Side-chain changes in a nanobody modelled against a Pocillopora pentraxin

The target was a pentraxin family member from the coral Pocillopora, possibly a single domain of the full protein.

Target sequence: MPFQLFLLGYLLVFPAPRSIENYAMKYPAIPSDLSQLSLCFFVKVVTDQKLQSIFSYAKLDENDIYAESSPTETALGINDKHGSFNASVYDGAWHHLCFTWENTYGELRLYKNGQFEGQHMGFEVGYTVRSGGHLVLGQDQDTVGGGFELENTLNSQLAEVNMWDRVLSEKEIAAQYTNCRIPSGSVVTWSEFKTLTHGSVIVKH

The binder was a nanobody (VHH) of 115 residues, numbered sequentially along its chain.

Starting sequence: QVQLVESGGALVQPGGSLRLSCAASGFISNLRKMRWYRQAPGKEREWVAGMYVSSGFKSYEDSVKGRFTISRDDARNTVYLQMNSLKPEDTAVYYCNVKQRGNYWGQGTQVTVSS

Structure prediction before any mutation:
């Protein structure tokens, strides 16, 4: 899969040293309220063993959606609730991560490199993610639209960040990794971000 | 709404130790992380340490790593900062922080490390 990444578009490099000025931001983002979502991306953690703040979305408060990794876990948060998975991406290689969530039964799942890693049930049952918020790559938001802090940044490479308003099937997720078939997201589309970067973020083809 | 109260700040000699406490009251659900910050005179407030509630993952600012330890007592709803091998540059007001539908800060507790 990583070999073909250059043939499909671009990646973003969030370089050392870490900086609160390095991010990509879209506002307003997410065109309709979400009762379901799938968030998928490719990430390569450089040699840094610190927290990687990959994705944050804030509308009602600063933690409406966030995705992050540490050496010991990978997590998705929704409505300020933390959904942790015992999965690591800190080996210097490209990894594919997909989270899926729906609000009827509160099923939150993680897939790593096309393989199921785990699930939480009862996760934010009945919650609806509100549309039109601030979407940031490479920073956590401590206030809506801002509140960037150095410990909550990214020093990694990122590609194909896409979001759908439905739960992708296991076959769809596996195809993104094993067959390099990466469809554009229906509610967040990777192509949007190459002109939305700030600071020292590098758009690499 | 959450209320945070720090305690344990004191005057200590270089090389000494202190344990700070942060007692949280009020409704705490969906808690992501608990953090310690400090602010020295004439400086901006800086992050010191953080702990992710569900995983227990702990992180530290480089200058305190190996000397400070964050921990939690779930039964008492309290977070601690154990500070060892204290240096004059650790002199500051220390603040506890929680993010839960906003940012909540305590009033701070003064730590003074004097030679």

The site on the target combined strand residues, including Y66, E68, S70, E73 and H82, with loops bearing L51, P71, N152 and the acidic D61, E62, D80, D140, D142, E149 and E151. All structures and outcomes described here were predicted by computation, and none was checked by experiment. Each variant was compared with its parent, the best design up to that point.

1. R35A+S54V changed CDR1 and CDR2. R35 had formed salt bridges with target D142, E149 and E151, while S54 only grazed target H82 and S84. The variant was predicted to be about as good a binder as the parent, which was retained. A35 made no lasting contact, and V54 packed against H82. Either the salt bridges contributed little net benefit or the new packing offset their loss.

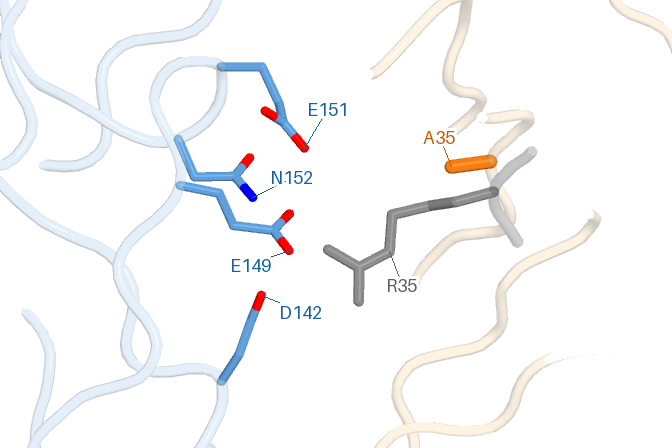
R35A near target D142, E149, E151 and N152, with the old side chain in gray, the new in orange and target residues in blue. Dashes in these pictures mark polar contacts in a single prediction; the text follows the consensus of the predictions, so the two can differ.

2. K99H replaced a CDR3 lysine that had paired with target D140 and D142. With this change, predicted binding held roughly steady, and the parent was kept. H99 hydrogen-bonded to target E62 and lay against D142, while binder S54 gained packing on target H82. These contacts may have compensated for exchanging a cation for a largely neutral ring.

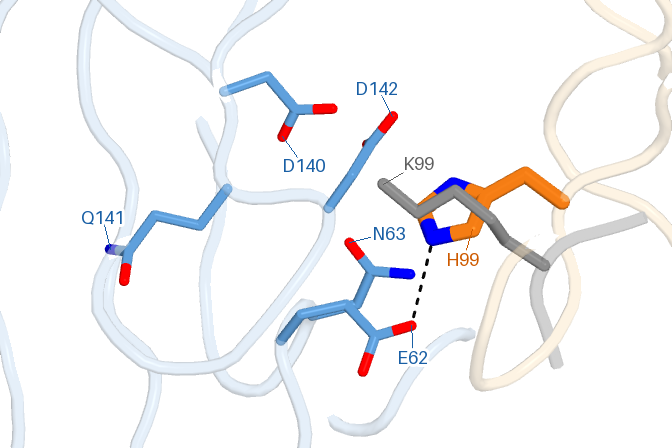
K99H with target E62, N63, D140, Q141 and D142.

3. Y52R+K99R introduced arginine in CDR2 and CDR3. Y52 had packed against target L51, E68 and H82, and K99 had bridged to target D140 and D142. The pair yielded a binder expected to grip the target less firmly than the parent, and was set aside. No reliable pose emerged. Because K99R preserved charge, Y52R was the likelier cause, although it was not isolated.

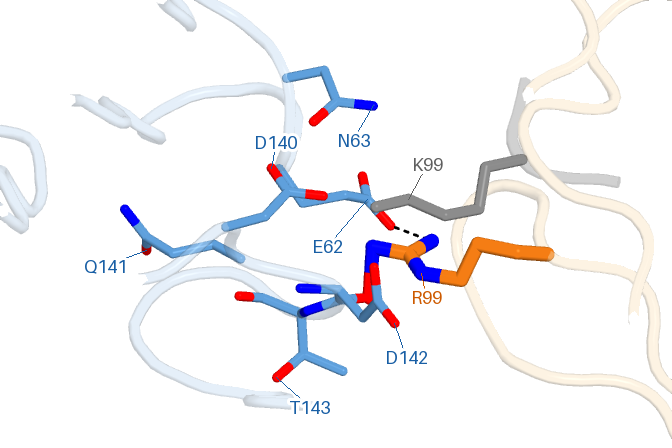
K99R with target E62, N63, D140, Q141, D142 and T143.

4. Y52R+G102A combined the same replacement of Y52, with its packing on target L51, E68 and H82, and a change to a CDR3 glycine that just brushed target E62. Following these changes, the complex showed impaired predicted binding, and the parent stood. The pose was again uncertain. The shared Y52R suggested that a long, charged side chain suited this partly nonpolar patch poorly, despite the glutamate nearby.

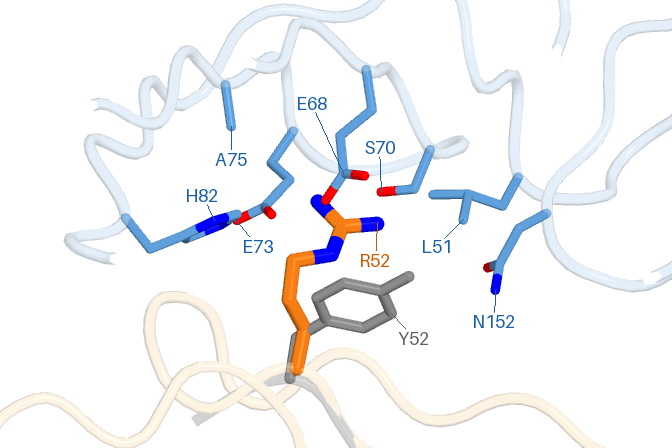
Y52R, overlaid on the earlier design's pose, with target L51, E68, S70, E73, A75, H82 and N152.

5. K33Y replaced a CDR1 lysine that had hydrogen-bonded to target N152. In predicted binding, the variant outperformed the parent and took its place. Y33 made only glancing contact with target L51 and N152, so the contacts did not explain the gain. An aromatic ring with a polar tip might suit a position between a leucine and an amide.

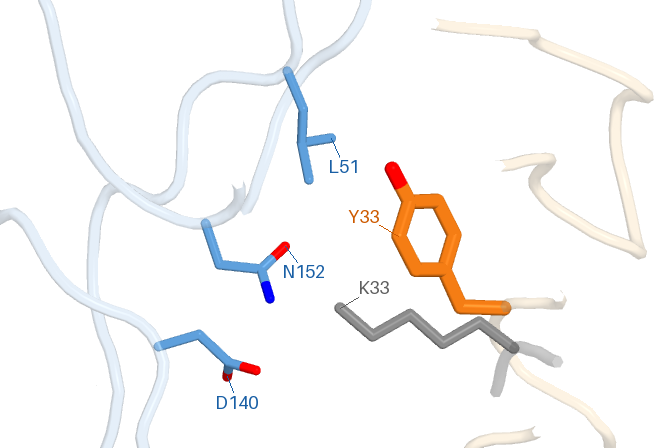
K33Y with target L51, D140 and N152.

6. F57E+G102L altered CDR2 and CDR3. F57 had rested on target S70 and P71, and the backbone of G102 had hydrogen-bonded to target E62 in this parent. All told, the variant was predicted to bind far more weakly and was discarded. It had no dependable pose. Glutamate would replace ring packing with negative charge near an acidic surface, and leucine could restrict a backbone conformation open to glycine; either might have been responsible.

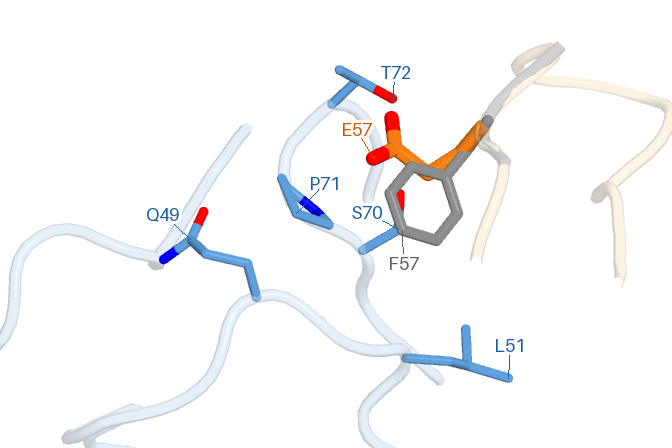
F57E, overlaid on the earlier design's pose, with target Q49, L51, S70, P71 and T72.

7. R101K exchanged one cation for another in CDR3. R101 had formed a salt bridge with target D61, a hydrogen bond with N79, and packing and a backbone hydrogen bond with D80. The variant was modelled as about as good a binder as the parent, which remained in place. K101 kept the N79 and D80 contacts but lost the salt bridge, while binder R35 gained a hydrogen bond to target N152. Arginine itself thus appeared unnecessary at position 101.

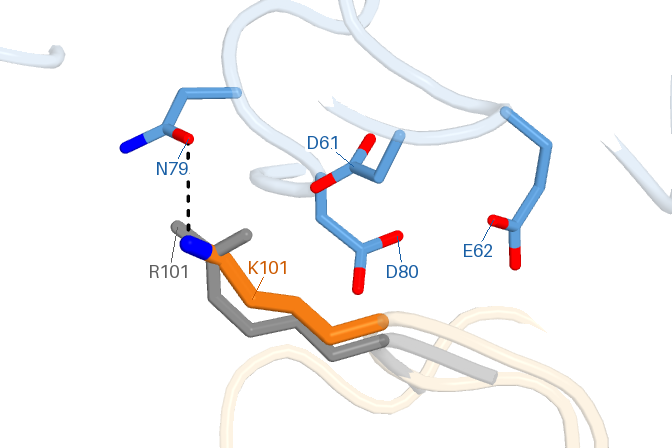
R101K with target D61, E62, N79 and D80.

8. M34L+R101K repeated that exchange beside target D61, N79 and D80, and added a change to CDR1 residue M34, which had no persistent target contact. With both, predicted binding improved, and the variant became the parent. L34 likewise stayed off the target, while K101 formed a salt bridge with D61 and retained its D80 contacts. Hydrogen bonds appeared from binder Y33 to target N152 and from binder Y52 to target E73 and H82. Since R101K alone had been neutral, M34L probably contributed, perhaps by adjusting internal packing beneath the loops.

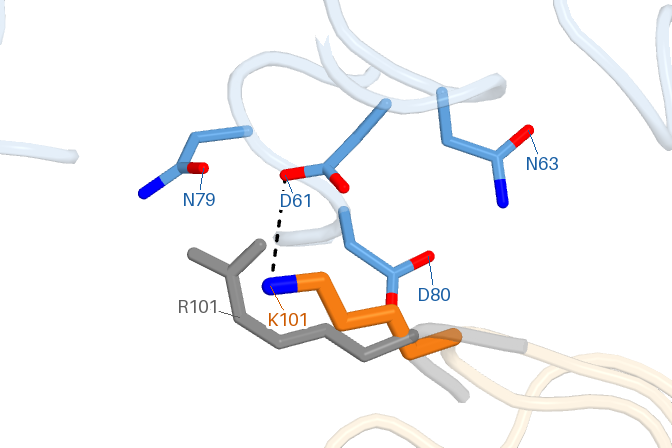
R101K with target D61, N63, N79 and D80.

9. R32K+R35E changed two CDR1 arginines. R32 had formed salt bridges with target E68 and D140, hydrogen-bonded to N63 and lain against Y66; R35 had paired with target E149 and E151. The changes yielded a binder predicted to grip far less firmly, and were dropped. No pose could be assigned with confidence. Lysine may have been unable to span the partners of the broader guanidinium group, and E35 may have been repelled by the target's glutamates.

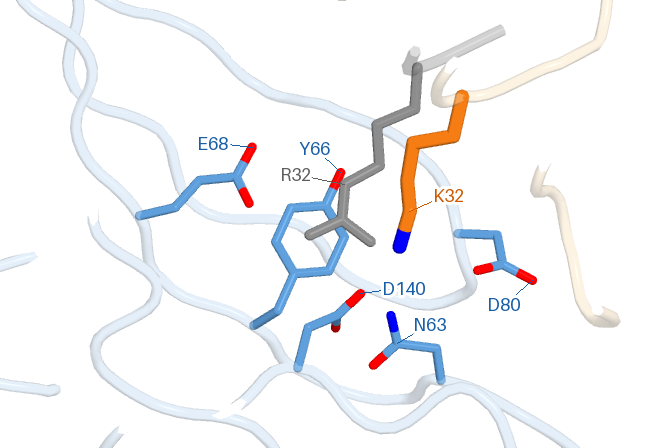
R32K with target N63, Y66, E68, D80 and D140.

10. Y33V replaced a tyrosine that by now packed on target L51 and hydrogen-bonded to E68 and N152. Following this change, the complex showed severely impaired predicted binding, so the parent was kept. The pose was unresolved, but the loss belonged to this position alone. Valine presumably lacked both the reach and the polar group needed to engage those residues.

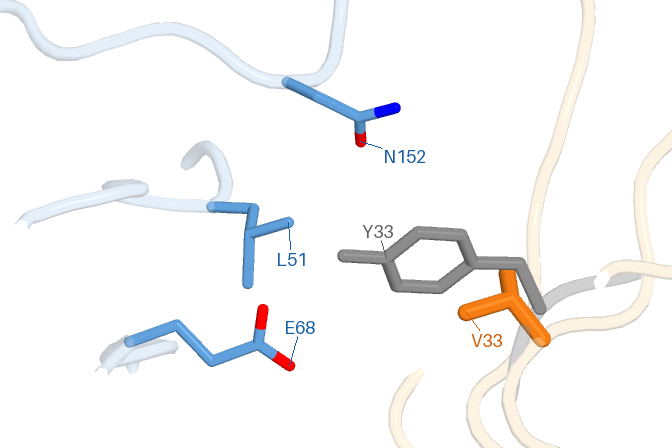
Y33V with target L51, E68 and N152.

11. R32W+R35H placed rings at both CDR1 arginine positions, where R32 had engaged target N63, Y66, E68 and D140, and R35 target E149 and E151. The variant fell far below the parent in predicted binding and was not carried forward. No trustworthy pose was obtained. Lost charge and added bulk were both plausible causes. The earlier tolerance of R35A, albeit in another background, pointed tentatively to position 32.

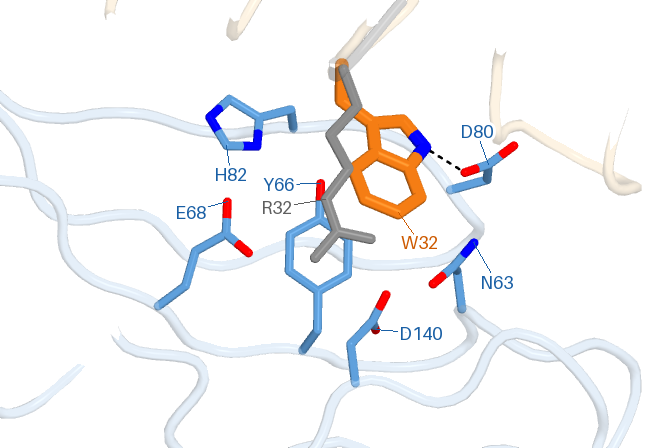
R32W with target N63, Y66, E68, D80, H82 and D140.

12. L31A+Y52L reduced the size of one side chain in CDR1 and another in CDR2. L31 had no stable target contact, whereas Y52 had packed against target L51, E68, S70, E73 and H82 and hydrogen-bonded to E68, E73 and H82. All told, the variant was predicted to bind more strongly, and it became the parent. A31 stayed clear of the target, L52 packed only on E73, and binder F57 lost its packing on target K50. The sparser contacts did not account for the gain, which could not be assigned to either change. A compact, uncharged residue may have let neighbouring side chains settle better than tyrosine or arginine did at position 52.

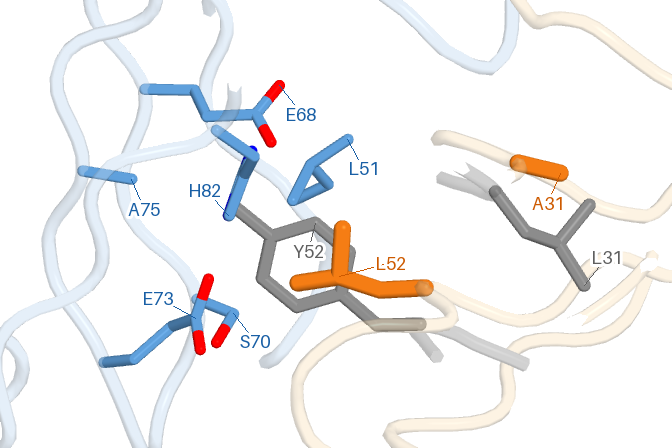
Y52L and L31A with target L51, E68, S70, E73, A75 and H82.

13. S54L replaced a CDR2 serine that in this parent hydrogen-bonded to target E73 and H82. The variant was predicted to be a much worse binder and was set aside. L54 packed on target H82 and S84, while binder L52 gained packing on target L51 and binder S55 a hydrogen bond to target E73. These apparently did not offset the lost hydroxyl or added bulk. Valine had been tolerated here alongside R35A, but it is smaller, and S54 had then been only loosely engaged.

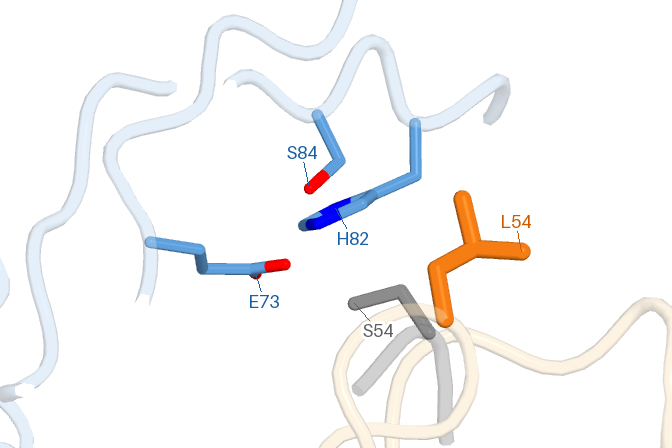
S54L with target E73, H82 and S84.

14. Y33I replaced the ring that packed on target L51, E68 and N152 and hydrogen-bonded to the latter two. With isoleucine, predicted binding weakened, and the parent was retained. I33 only skimmed target L51, E151 and N152. Binder R35 gained packing on target E151, while framework Y37 lost its hydrogen bond to that residue. As with valine, hydrophobicity alone seemed insufficient at position 33.

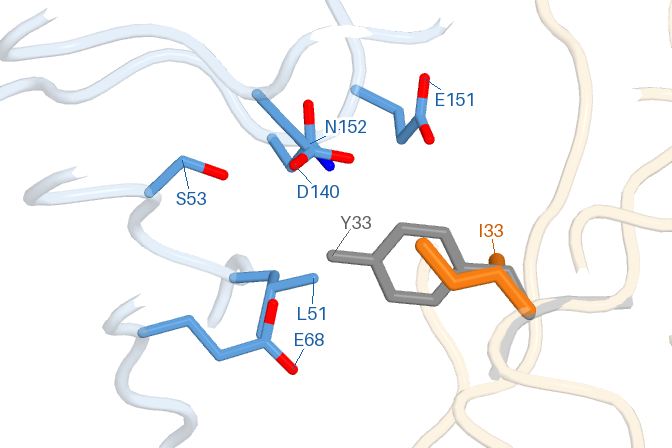
Y33I with target L51, S53, E68, D140, E151 and N152.

15. Y33N+F57I removed two aromatic rings: that of Y33, which contacted target L51, E68 and N152, and that of F57, which lay on target S70 and P71. This yielded a binder expected to grip far less firmly than the parent, and neither change was kept. The binder could not be placed reliably. Asparagine may have been too short to reproduce the tyrosine's hydrogen bonds, and isoleucine offered no flat face to the proline, but the effects could not be separated.

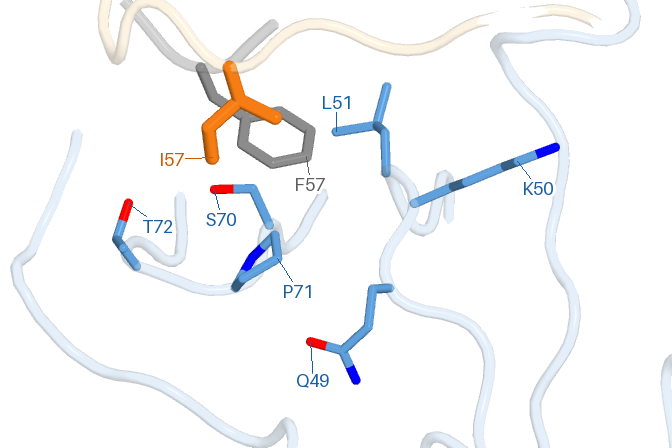
F57I with target Q49, K50, L51, S70, P71 and T72.

16. Y33W+F57Y kept both positions aromatic, changing Y33 beside target L51, E68 and N152, and F57 over target S70 and P71. Following these changes, the complex showed greatly impaired predicted binding, and the parent stood. W33 packed on L51 but made neither of the tyrosine's hydrogen bonds. Y57 preserved the packing on S70 and P71 and added a hydrogen bond to the backbone of target Q49. Y33W was therefore the likelier cause, though F57Y was never examined alone.

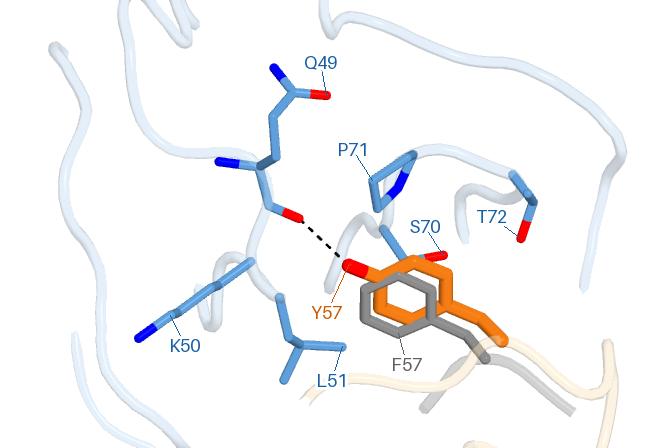
F57Y with target Q49, K50, L51, S70, P71 and T72.

The best design overall was variant 12, carrying L31A+K33Y+M34L+Y52L+R101K. It was predicted to bind far better than the starting nanobody, and its interface was modelled with confidence.

Final sequence: QVQLVESGGALVQPGGSLRLSCAASGFISNARYLRWYRQAPGKEREWVAGMLVSSGFKSYEDSVKGRFTISRDDARNTVYLQMNSLKPEDTAVYYCNVKQKGNYWGQGTQVTVSS

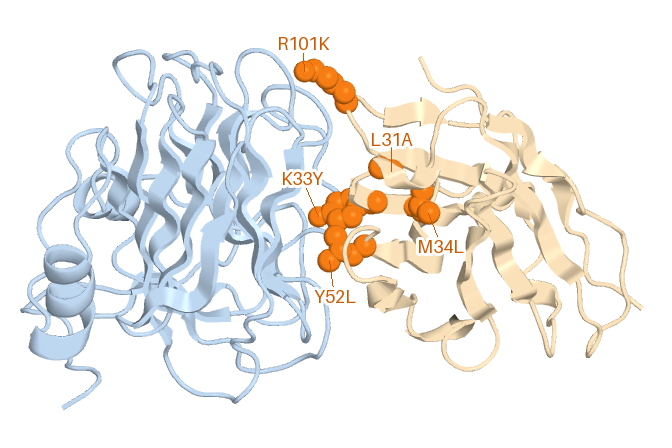
The whole final complex, with the target in pale blue, the binder in pale orange and side chains that differ from the start as orange spheres.

Taken together, the predictions favoured a binder that met the target's acidic site with cations and well-placed hydroxyl groups. The clearest preferences were for tyrosine at binder position 33, packing on target L51 and hydrogen-bonding to E68 and N152, and for serine at 54, bonding to target E73 and H82. They also favoured keeping binder R32 against target E68 and D140 and binder F57 over target S70 and P71, although these positions were only changed in combination. Binder K99 and K101 paired with target D140/D142 and D61, respectively, with histidine tolerated at 99 and arginine at 101. Binder R35, which appeared more dispensable, met target E151 alongside framework Y37 and W47, while framework D62 paired with target K50. Leucine at binder positions 34 and 52 and alanine at 31 accompanied gains with little direct contact.

The predictions argued against valine or isoleucine at binder position 33 and leucine at 54. Less conclusively, they disfavoured asparagine or tryptophan at 33, arginine at 52, glutamate at 35 or 57, and replacement of R32 or G102.